User: How can a nanobody grip a largely helical surface where greasy side chains lie among charged ones? The target is a type II toxin-antitoxin system RelE/ParE family toxin from Xanthomonadales.

Target sequence: MKPIYWRDAARRDLDDAAVWYGQQGGLPLETRFIAAVEATAGLVGEHPATGSTRHAHHVPGLPTALRFFPVGGFESYLLYYLDLPTHIEVLRVWNAARGLEALMEDAP

Starting nanobody: QVQLQESGGGLVQPGSSLRLSCAASGFSFLIYGMHWVRQAPGKGPEWVSIINPDPSGTNYATSVKGRFSISRDNPSKTLYLQMNSLRPEDSAVYYCARDSRTGSTRVDEGDIDYRGQGTQVTVSS

Predicted structure:
């Protein structure tokens, strides 16, 4: 299992989404969302090739092909990541309704 | 927007107990590990304790192990430090702090990205 590293943008995405779910459904919904994201990251850490590369052409210049996997039970959210030699790097926790255009605008 | 507000400090005698609280707001309390750090006058900061988001994951500086207990209450978004058998050398300003590290299964001294204003603890005869 590869260790999971989170970029600042991914951590902010998770924090923002968790706060929003807490506002919608209280602590139980916030807790379920966070647990689902963590479980999805764990799955990706154990099976790095499971994520789709079909969006990779939108984000050139990465050290490996960008992959994504839906958050279980919260499939409107996608976990975007890189499978690197020593670790998994999570770039974004992304609401799919936003489209791909803004995906890497916050990246530097 | 991130706020950490400590309370519960005071003047106590050696051997006394004291419980510090830290109210957190402006972020998802559930996703971050939390620390206590202390600073005595004229000294550098000293790490005291960490608790993971899974609150069973804790660790302590050797100087306080067995006397201090860190805990958190997720519904109230509050971090606690129970301090027992207080000694004069425990006198310091105690700060609540947020761990910045991703993948927060670590129970070691880590990076801190936000710190509160602190609460004074004075242990004196």
């Amino acid at each position: 299992m590869k260790p999971i590293y989170w970029r600042d943008a991914a951590r902010r995405d998770l924090d923002d989404a968790a706060v929003w779910y807490g506002q919608q459904g209280g602590l139980p919904l916030e807790t379920r969302f966070i647990a689902a994201v963590e479980a999805t990251a764990g799955l990706v850490g154990e099976h790095p090739a499971t994520g789709s590369t079909r969006h990779a052409h939108h984000v050139p210049g990465l050290p490996t092909a960008l992959r994504f996997f839906p958050v279980g039970g919260f499939e409107s959210y996608l976990l975007y990541y890189l499978d690197l030699p020593t670790h998994i790097e999570v770039l974004r926790v992304w609401n799919a309704a936003r489209g791909l255009e803004a995906l890497m605008e916050d990246a530097p | 927007q991130v706020q950490l507000q400590e309370s519960g400090g005071g003047l106590v005698q050696p051997g006394s107990s004291l419980r510090l609280s830290c109210a957190a707001s402006g972020f998802s309390f559930l996703i971050y590990g939390m620390h206590w750090v202390r600073q005595a006058p004229g000294k550098g900061p000293e790490w005291v304790s960490i608790i993971n988001p899974d609150p069973s994951g804790t660790n302590y500086a050797t100087s306080v192990k067995g006397r201090f207990s860190i805990s958190r209450d997720n519904p109230s978004k509050t971090l606690y430090l129970q301090m027992n058998s207080l000694r004069p050398e425990d006198s310091a300003v105690y700060y609540c702090a947020r761990d910045s590290r991703t993948g927060s299964t670590r129970v070691d001294e880590g990076d801190i990205d936000y710190r509160g204003q602190g609460t004074q603890v004075t242990v004196s005869s």

Model: It has to cover nonpolar surface while giving partners to any charged groups it takes away from water. Every structure and binding effect discussed here is inferred by computation, and none is measured. Numbering runs sequentially along each chain, without an antibody numbering scheme.

User: With the starting nanobody as the current lead, what does S28M do?

Model: Binder Ser28 lies in CDR1, the first binding loop. Its contacts are unknown because the starting design has no reliable placement on the target. Methionine underperforms in silico. Its placement is also uncertain, so contacts cannot explain the loss.

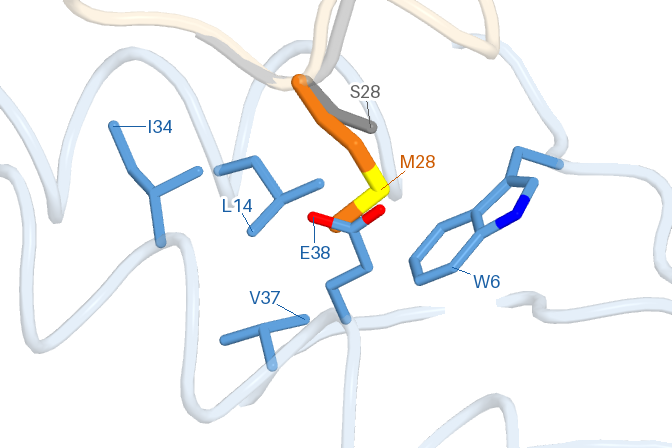
S28M, with the old side chain in gray, the new one in orange, and target residues including Trp6, Leu14 and Ile34 in blue. Dashes in these pictures mark polar contacts in a single prediction; only those that persist from model to model count as bonds in the text.

User: And S28G, at the same position?

Model: Removing that serine's side chain is predicted to impair binding, again without a trustworthy pose. Since both a larger and a smaller residue lose, the hydroxyl itself may be useful.

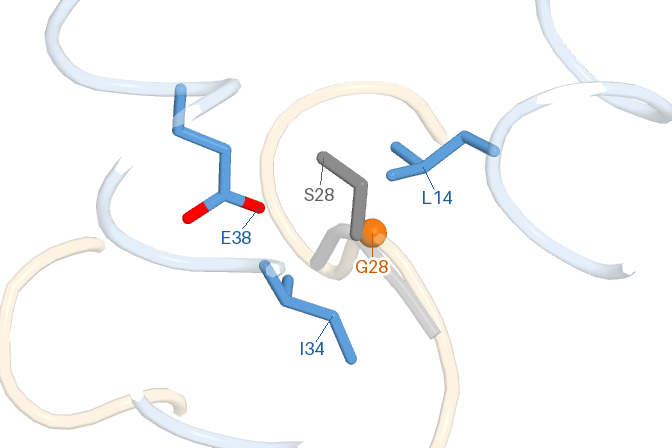
S28G, shown with target Leu14, Ile34 and Glu38.

User: What about Y32N?

Model: Binder Tyr32, also in CDR1, has no assignable partners in the current lead. The asparagine design comes out behind in the prediction. Its position is unresolved, though a short amide may be a poor substitute for a long aromatic side chain.

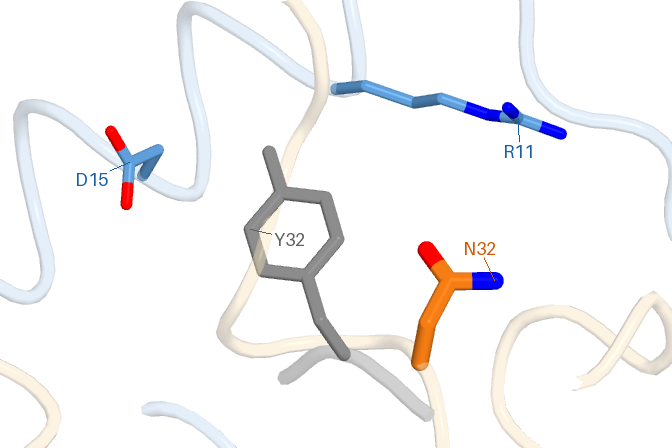
Y32N, shown with target Arg11 and Asp15.

User: How does S100G fare?

Model: Binder Ser100 is in CDR3, with its contacts likewise unknown. Glycine is about level by the score and leaves the pose unsettled. This side chain seems to matter little here, and the serine stays.

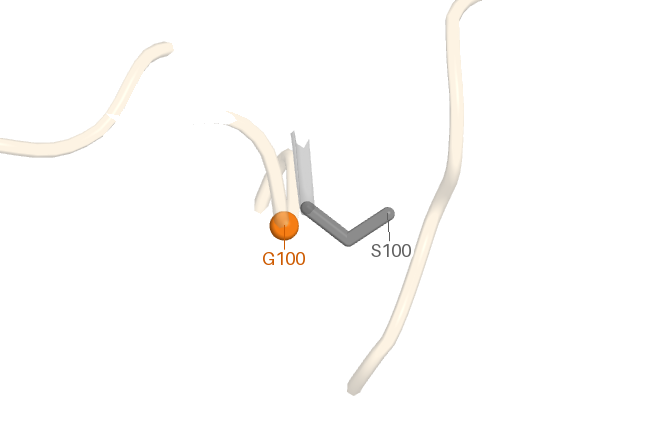
S100G, with no target residue near enough to draw.

User: What happens with R98Y?

Model: This trades the positive charge of binder Arg98, in CDR3 and without known partners so far, for an aromatic ring. The design is less likely to bind, by the model. The charge may matter, but there is no dependable pose to show how.

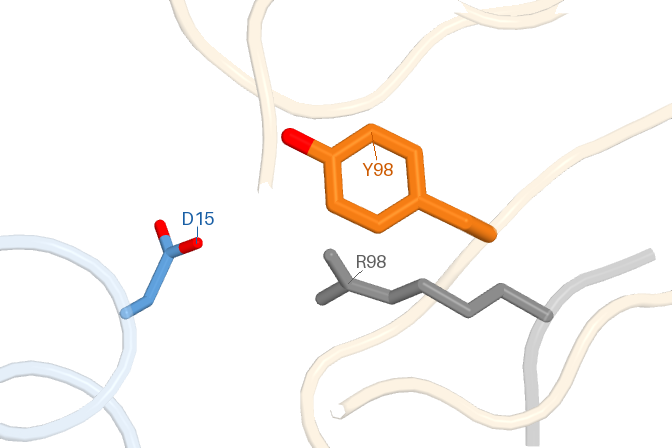
R98Y, shown with target Asp15.

User: And T102V?

Model: Binder Thr102 is another CDR3 residue whose contacts cannot be assigned. Valine outperforms it by a wide margin in silico, and this design becomes the current lead. The nanobody now takes a well-defined position, with Val102 against target Trp6 and Arg11. Valine keeps threonine's branched shape but has a methyl in place of the hydroxyl, which probably suits the tryptophan ring and the hydrocarbon stretch of the arginine.

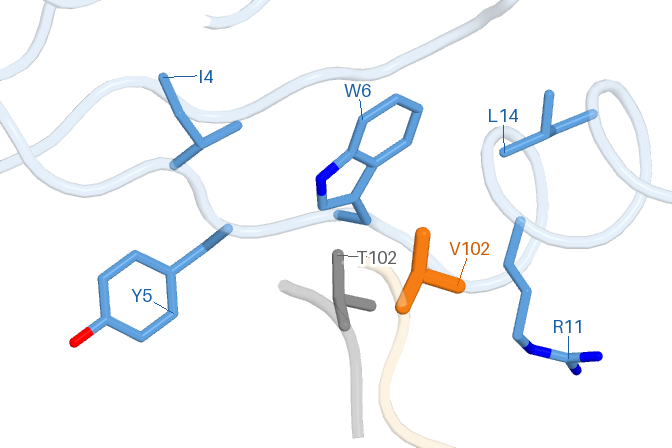
T102V, shown with target residues including Trp6, Arg11 and Leu14.

User: What does Y32F do on that background?

Model: In the current lead, binder Tyr32 rests against target Arg11 and Asp15 and hydrogen-bonds to both. Phenylalanine is far inferior by the score, and the pose becomes uncertain. Only the hydroxyl is removed, which suggests that its bonding to this charged pair is central.

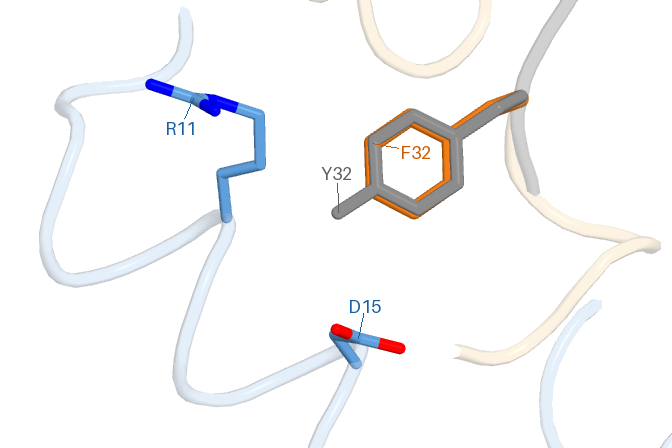
Y32F, shown with target Arg11 and Asp15.

User: How about F27P?

Model: Binder Phe27, in CDR1, only grazes target Asp15 and Val19. Proline is predicted to impair binding severely, and no reliable placement remains. Such light contacts hardly explain that. Losing the aromatic ring, or constraining the backbone, may distort the loop.

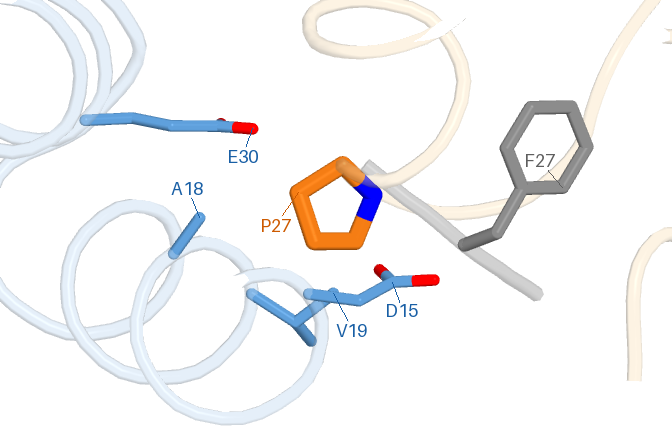
F27P, shown with target Asp15, Ala18, Val19 and Glu30.

User: What is the prediction for V102E?

Model: Binder Val102 sits against target Trp6 and Arg11. With glutamate, the design comes out far behind and has no clear pose. A salt bridge to the arginine might seem attractive, but stripping water from a carboxylate beside the tryptophan probably costs more than it returns.

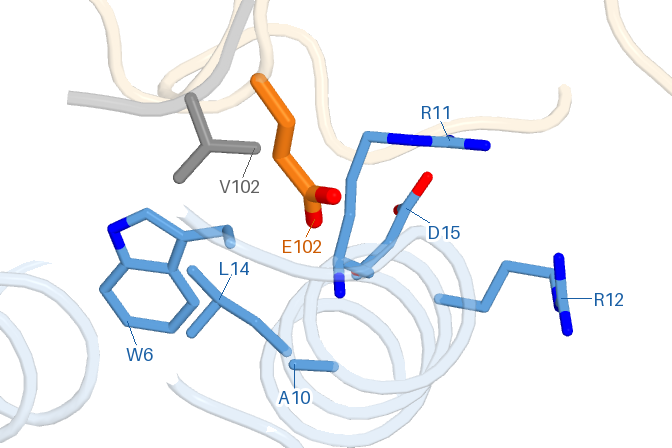
V102E, shown with target residues including Trp6, Arg11 and Asp15.

User: And Y32D?

Model: This replaces the binder tyrosine that bonds to target Arg11 and Asp15. The design is much less likely to bind, by the model, and cannot be placed with confidence. Aspartate lacks the ring and its reach, and its charge may repel Asp15.

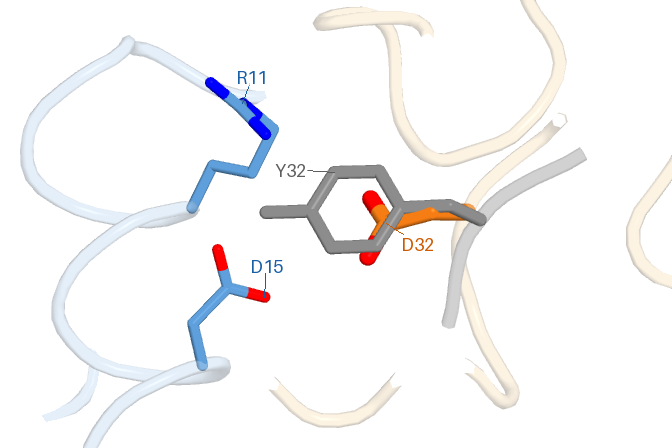
Y32D, shown with target Arg11 and Asp15.

User: How does F27V compare?

Model: Binder Phe27 brushes target Asp15 and Val19, and valine keeps the position nonpolar. It underperforms badly in silico, leaving the pose unresolved. Greasiness alone seems insufficient, perhaps because the loop needs a large, flat side chain for support.

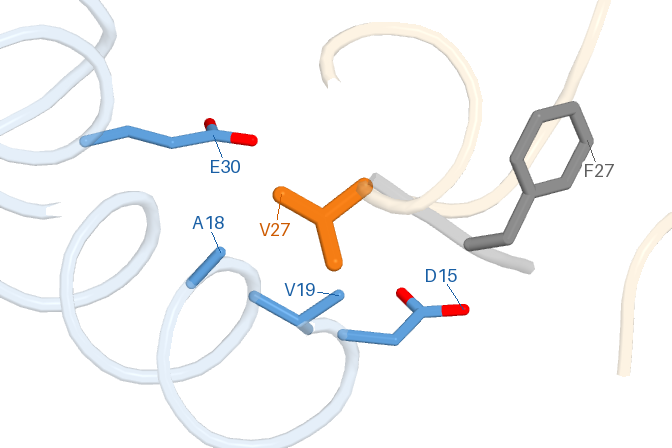
F27V, shown with target Asp15, Ala18, Val19 and Glu30.

User: What about S28D?

Model: In the current lead, binder Ser28 hydrogen-bonds to target Glu30 and, through a backbone bond, to Asp15. Aspartate is predicted to impair binding greatly, with no settled pose. It would put a negative charge near two others. A small hydrogen-bond donor seems preferable, which also fits the methionine and glycine results.

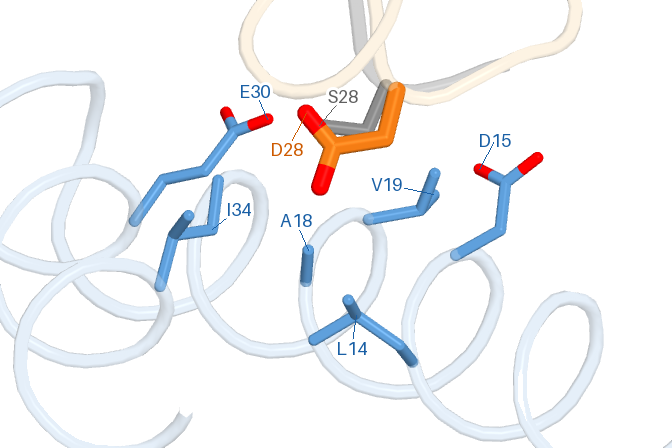
S28D, shown with target residues including Asp15 and Glu30.

User: What does V102W do?

Model: It puts a large ring where binder Val102 meets target Trp6 and Arg11. The design is far inferior by the score and loses its defined placement. Tryptophan is probably too bulky. Taken with threonine and glutamate, it suggests a spot for something compact and nonpolar.

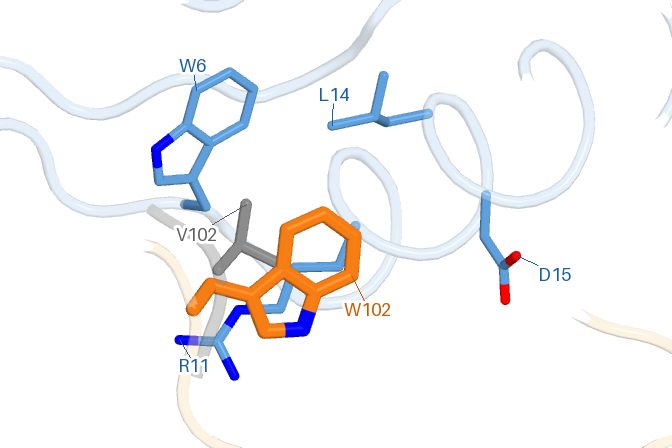
V102W, shown with target Trp6, Arg11, Leu14 and Asp15.

User: And F27Y?

Model: This adds a hydroxyl to binder Phe27, which skims target Asp15 and Val19. The two designs come out about even in the prediction, so the current lead keeps phenylalanine. Tyr27 makes the same faint contacts. That it is tolerated supports the idea that the aromatic ring is what counts.

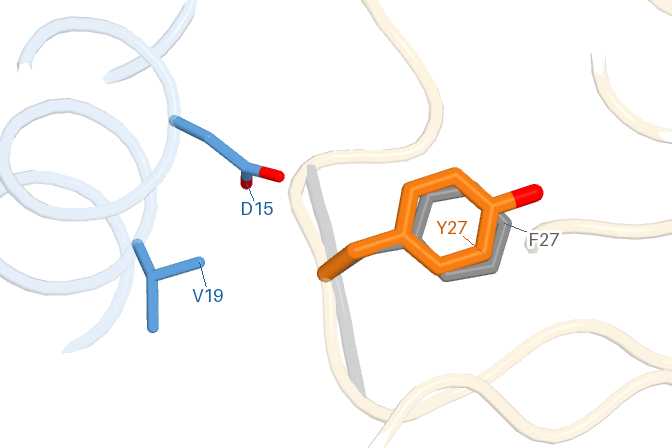
F27Y, shown with target Asp15 and Val19.

User: How does F27R fare?

Model: Arginine brings a positive charge to where binder Phe27 lightly meets target Asp15 and Val19. By the model, this design is far less likely to bind, and its position is uncertain. Any attraction to the nearby acid apparently cannot make up for the ring.

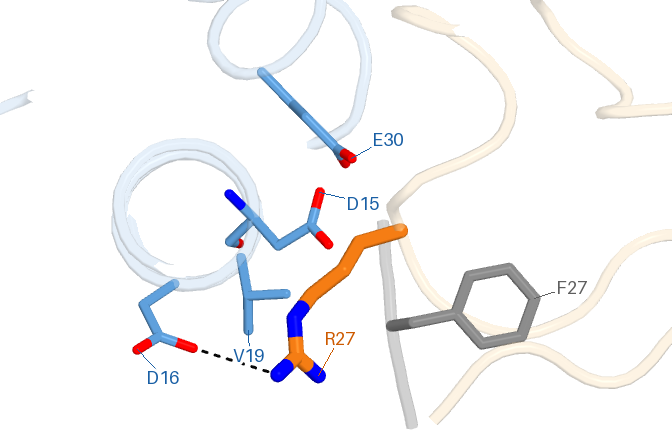
F27R, shown with target Asp15, Asp16, Val19 and Glu30.

User: What happens with G57I?

Model: Binder Gly57, in CDR2, makes no consistent contact with the target. Isoleucine is superior by the score and joins T102V in the current lead. It has no consistent target contact either, so the interface does not explain the gain. A branched residue might stiffen the loop, but that is conjecture.

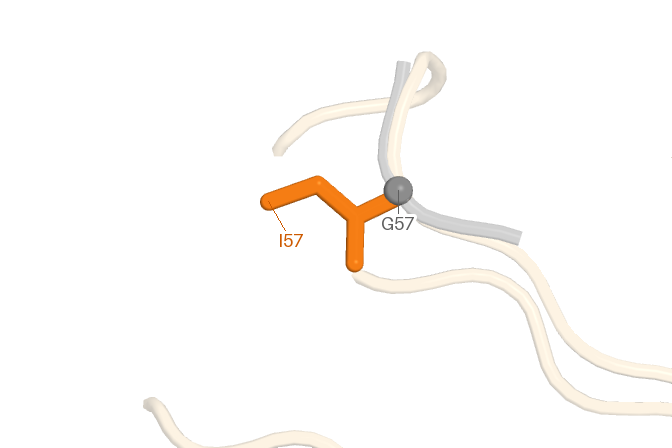
G57I, with no target residue near enough to draw.

User: And G103L?

Model: Binder Gly103, in CDR3, has no steady partner on the target. Leucine is predicted to improve binding and is carried forward. Leu103 nestles against target Trp6, Leu14 and Glu38, and the neighbouring binder Val102 now reaches Leu14 too. The likely benefit is burial of nonpolar surface that glycine leaves uncovered.

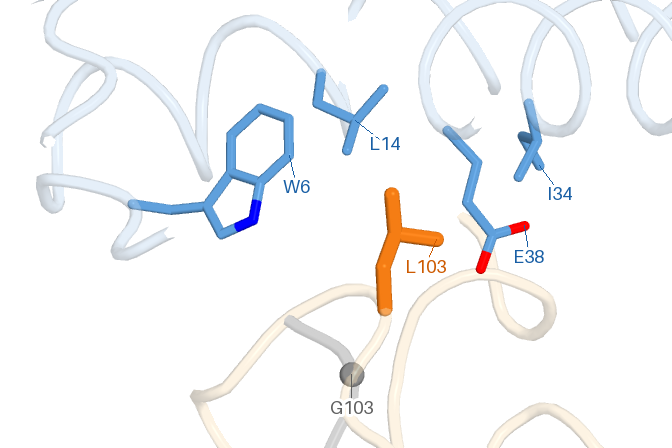
G103L, shown with target Trp6, Leu14, Ile34 and Glu38.

User: Which design ranks highest overall?

Model: G57I+T102V+G103L, which comes out far ahead of the start in the prediction and has a confidently modelled interface.

Its sequence: QVQLQESGGGLVQPGSSLRLSCAASGFSFLIYGMHWVRQAPGKGPEWVSIINPDPSITNYATSVKGRFSISRDNPSKTLYLQMNSLRPEDSAVYYCARDSRVLSTRVDEGDIDYRGQGTQVTVSS

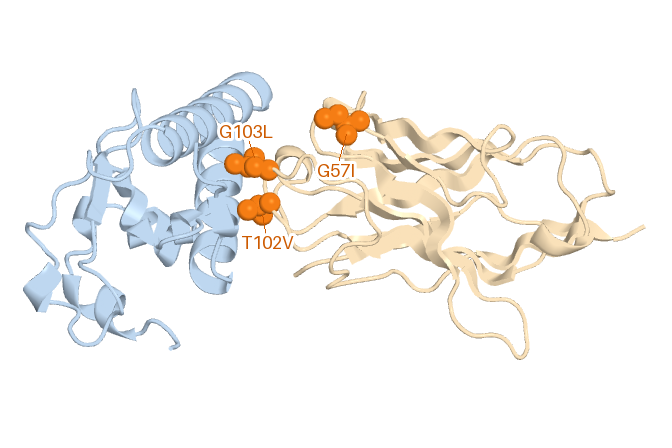
The whole G57I+T102V+G103L complex, with the target in pale blue, the binder in pale orange, and side chains that differ from the start as orange spheres.

User: So what does this target want from a binder?

Model: The predictions favor nonpolar cover around target Trp6 and Leu14, supplied by a compact valine at binder position 102 and a leucine at 103. Binder Leu30 extends that cover to target Leu27 and Ile34, binder Ile31 lies against target Leu14, Asp15 and Ile34, and the nanobody's framework Pro75 meets target Leu27. No replacement tests those three binder positions.

They also favor specific polar partners for the target's acids. Target Asp15 has a hydrogen bond with binder Tyr32, a backbone hydrogen bond with Ser28 and a salt bridge with Arg98, while Ser28 also bonds to target Glu30. That salt bridge may explain why arginine is preferred to tyrosine at 98, despite the like charge of target Arg11 nearby. In this design, binder Tyr32 still leans on Arg11 but hydrogen-bonds only to Asp15.

Where direct contact is slight or absent, the predictions favor an aromatic ring at binder position 27 and isoleucine over glycine at 57. They disfavor acidic side chains at 28, 32 and 102, a polar or bulky residue at 102, and loss of the hydroxyl from either Ser28 or Tyr32.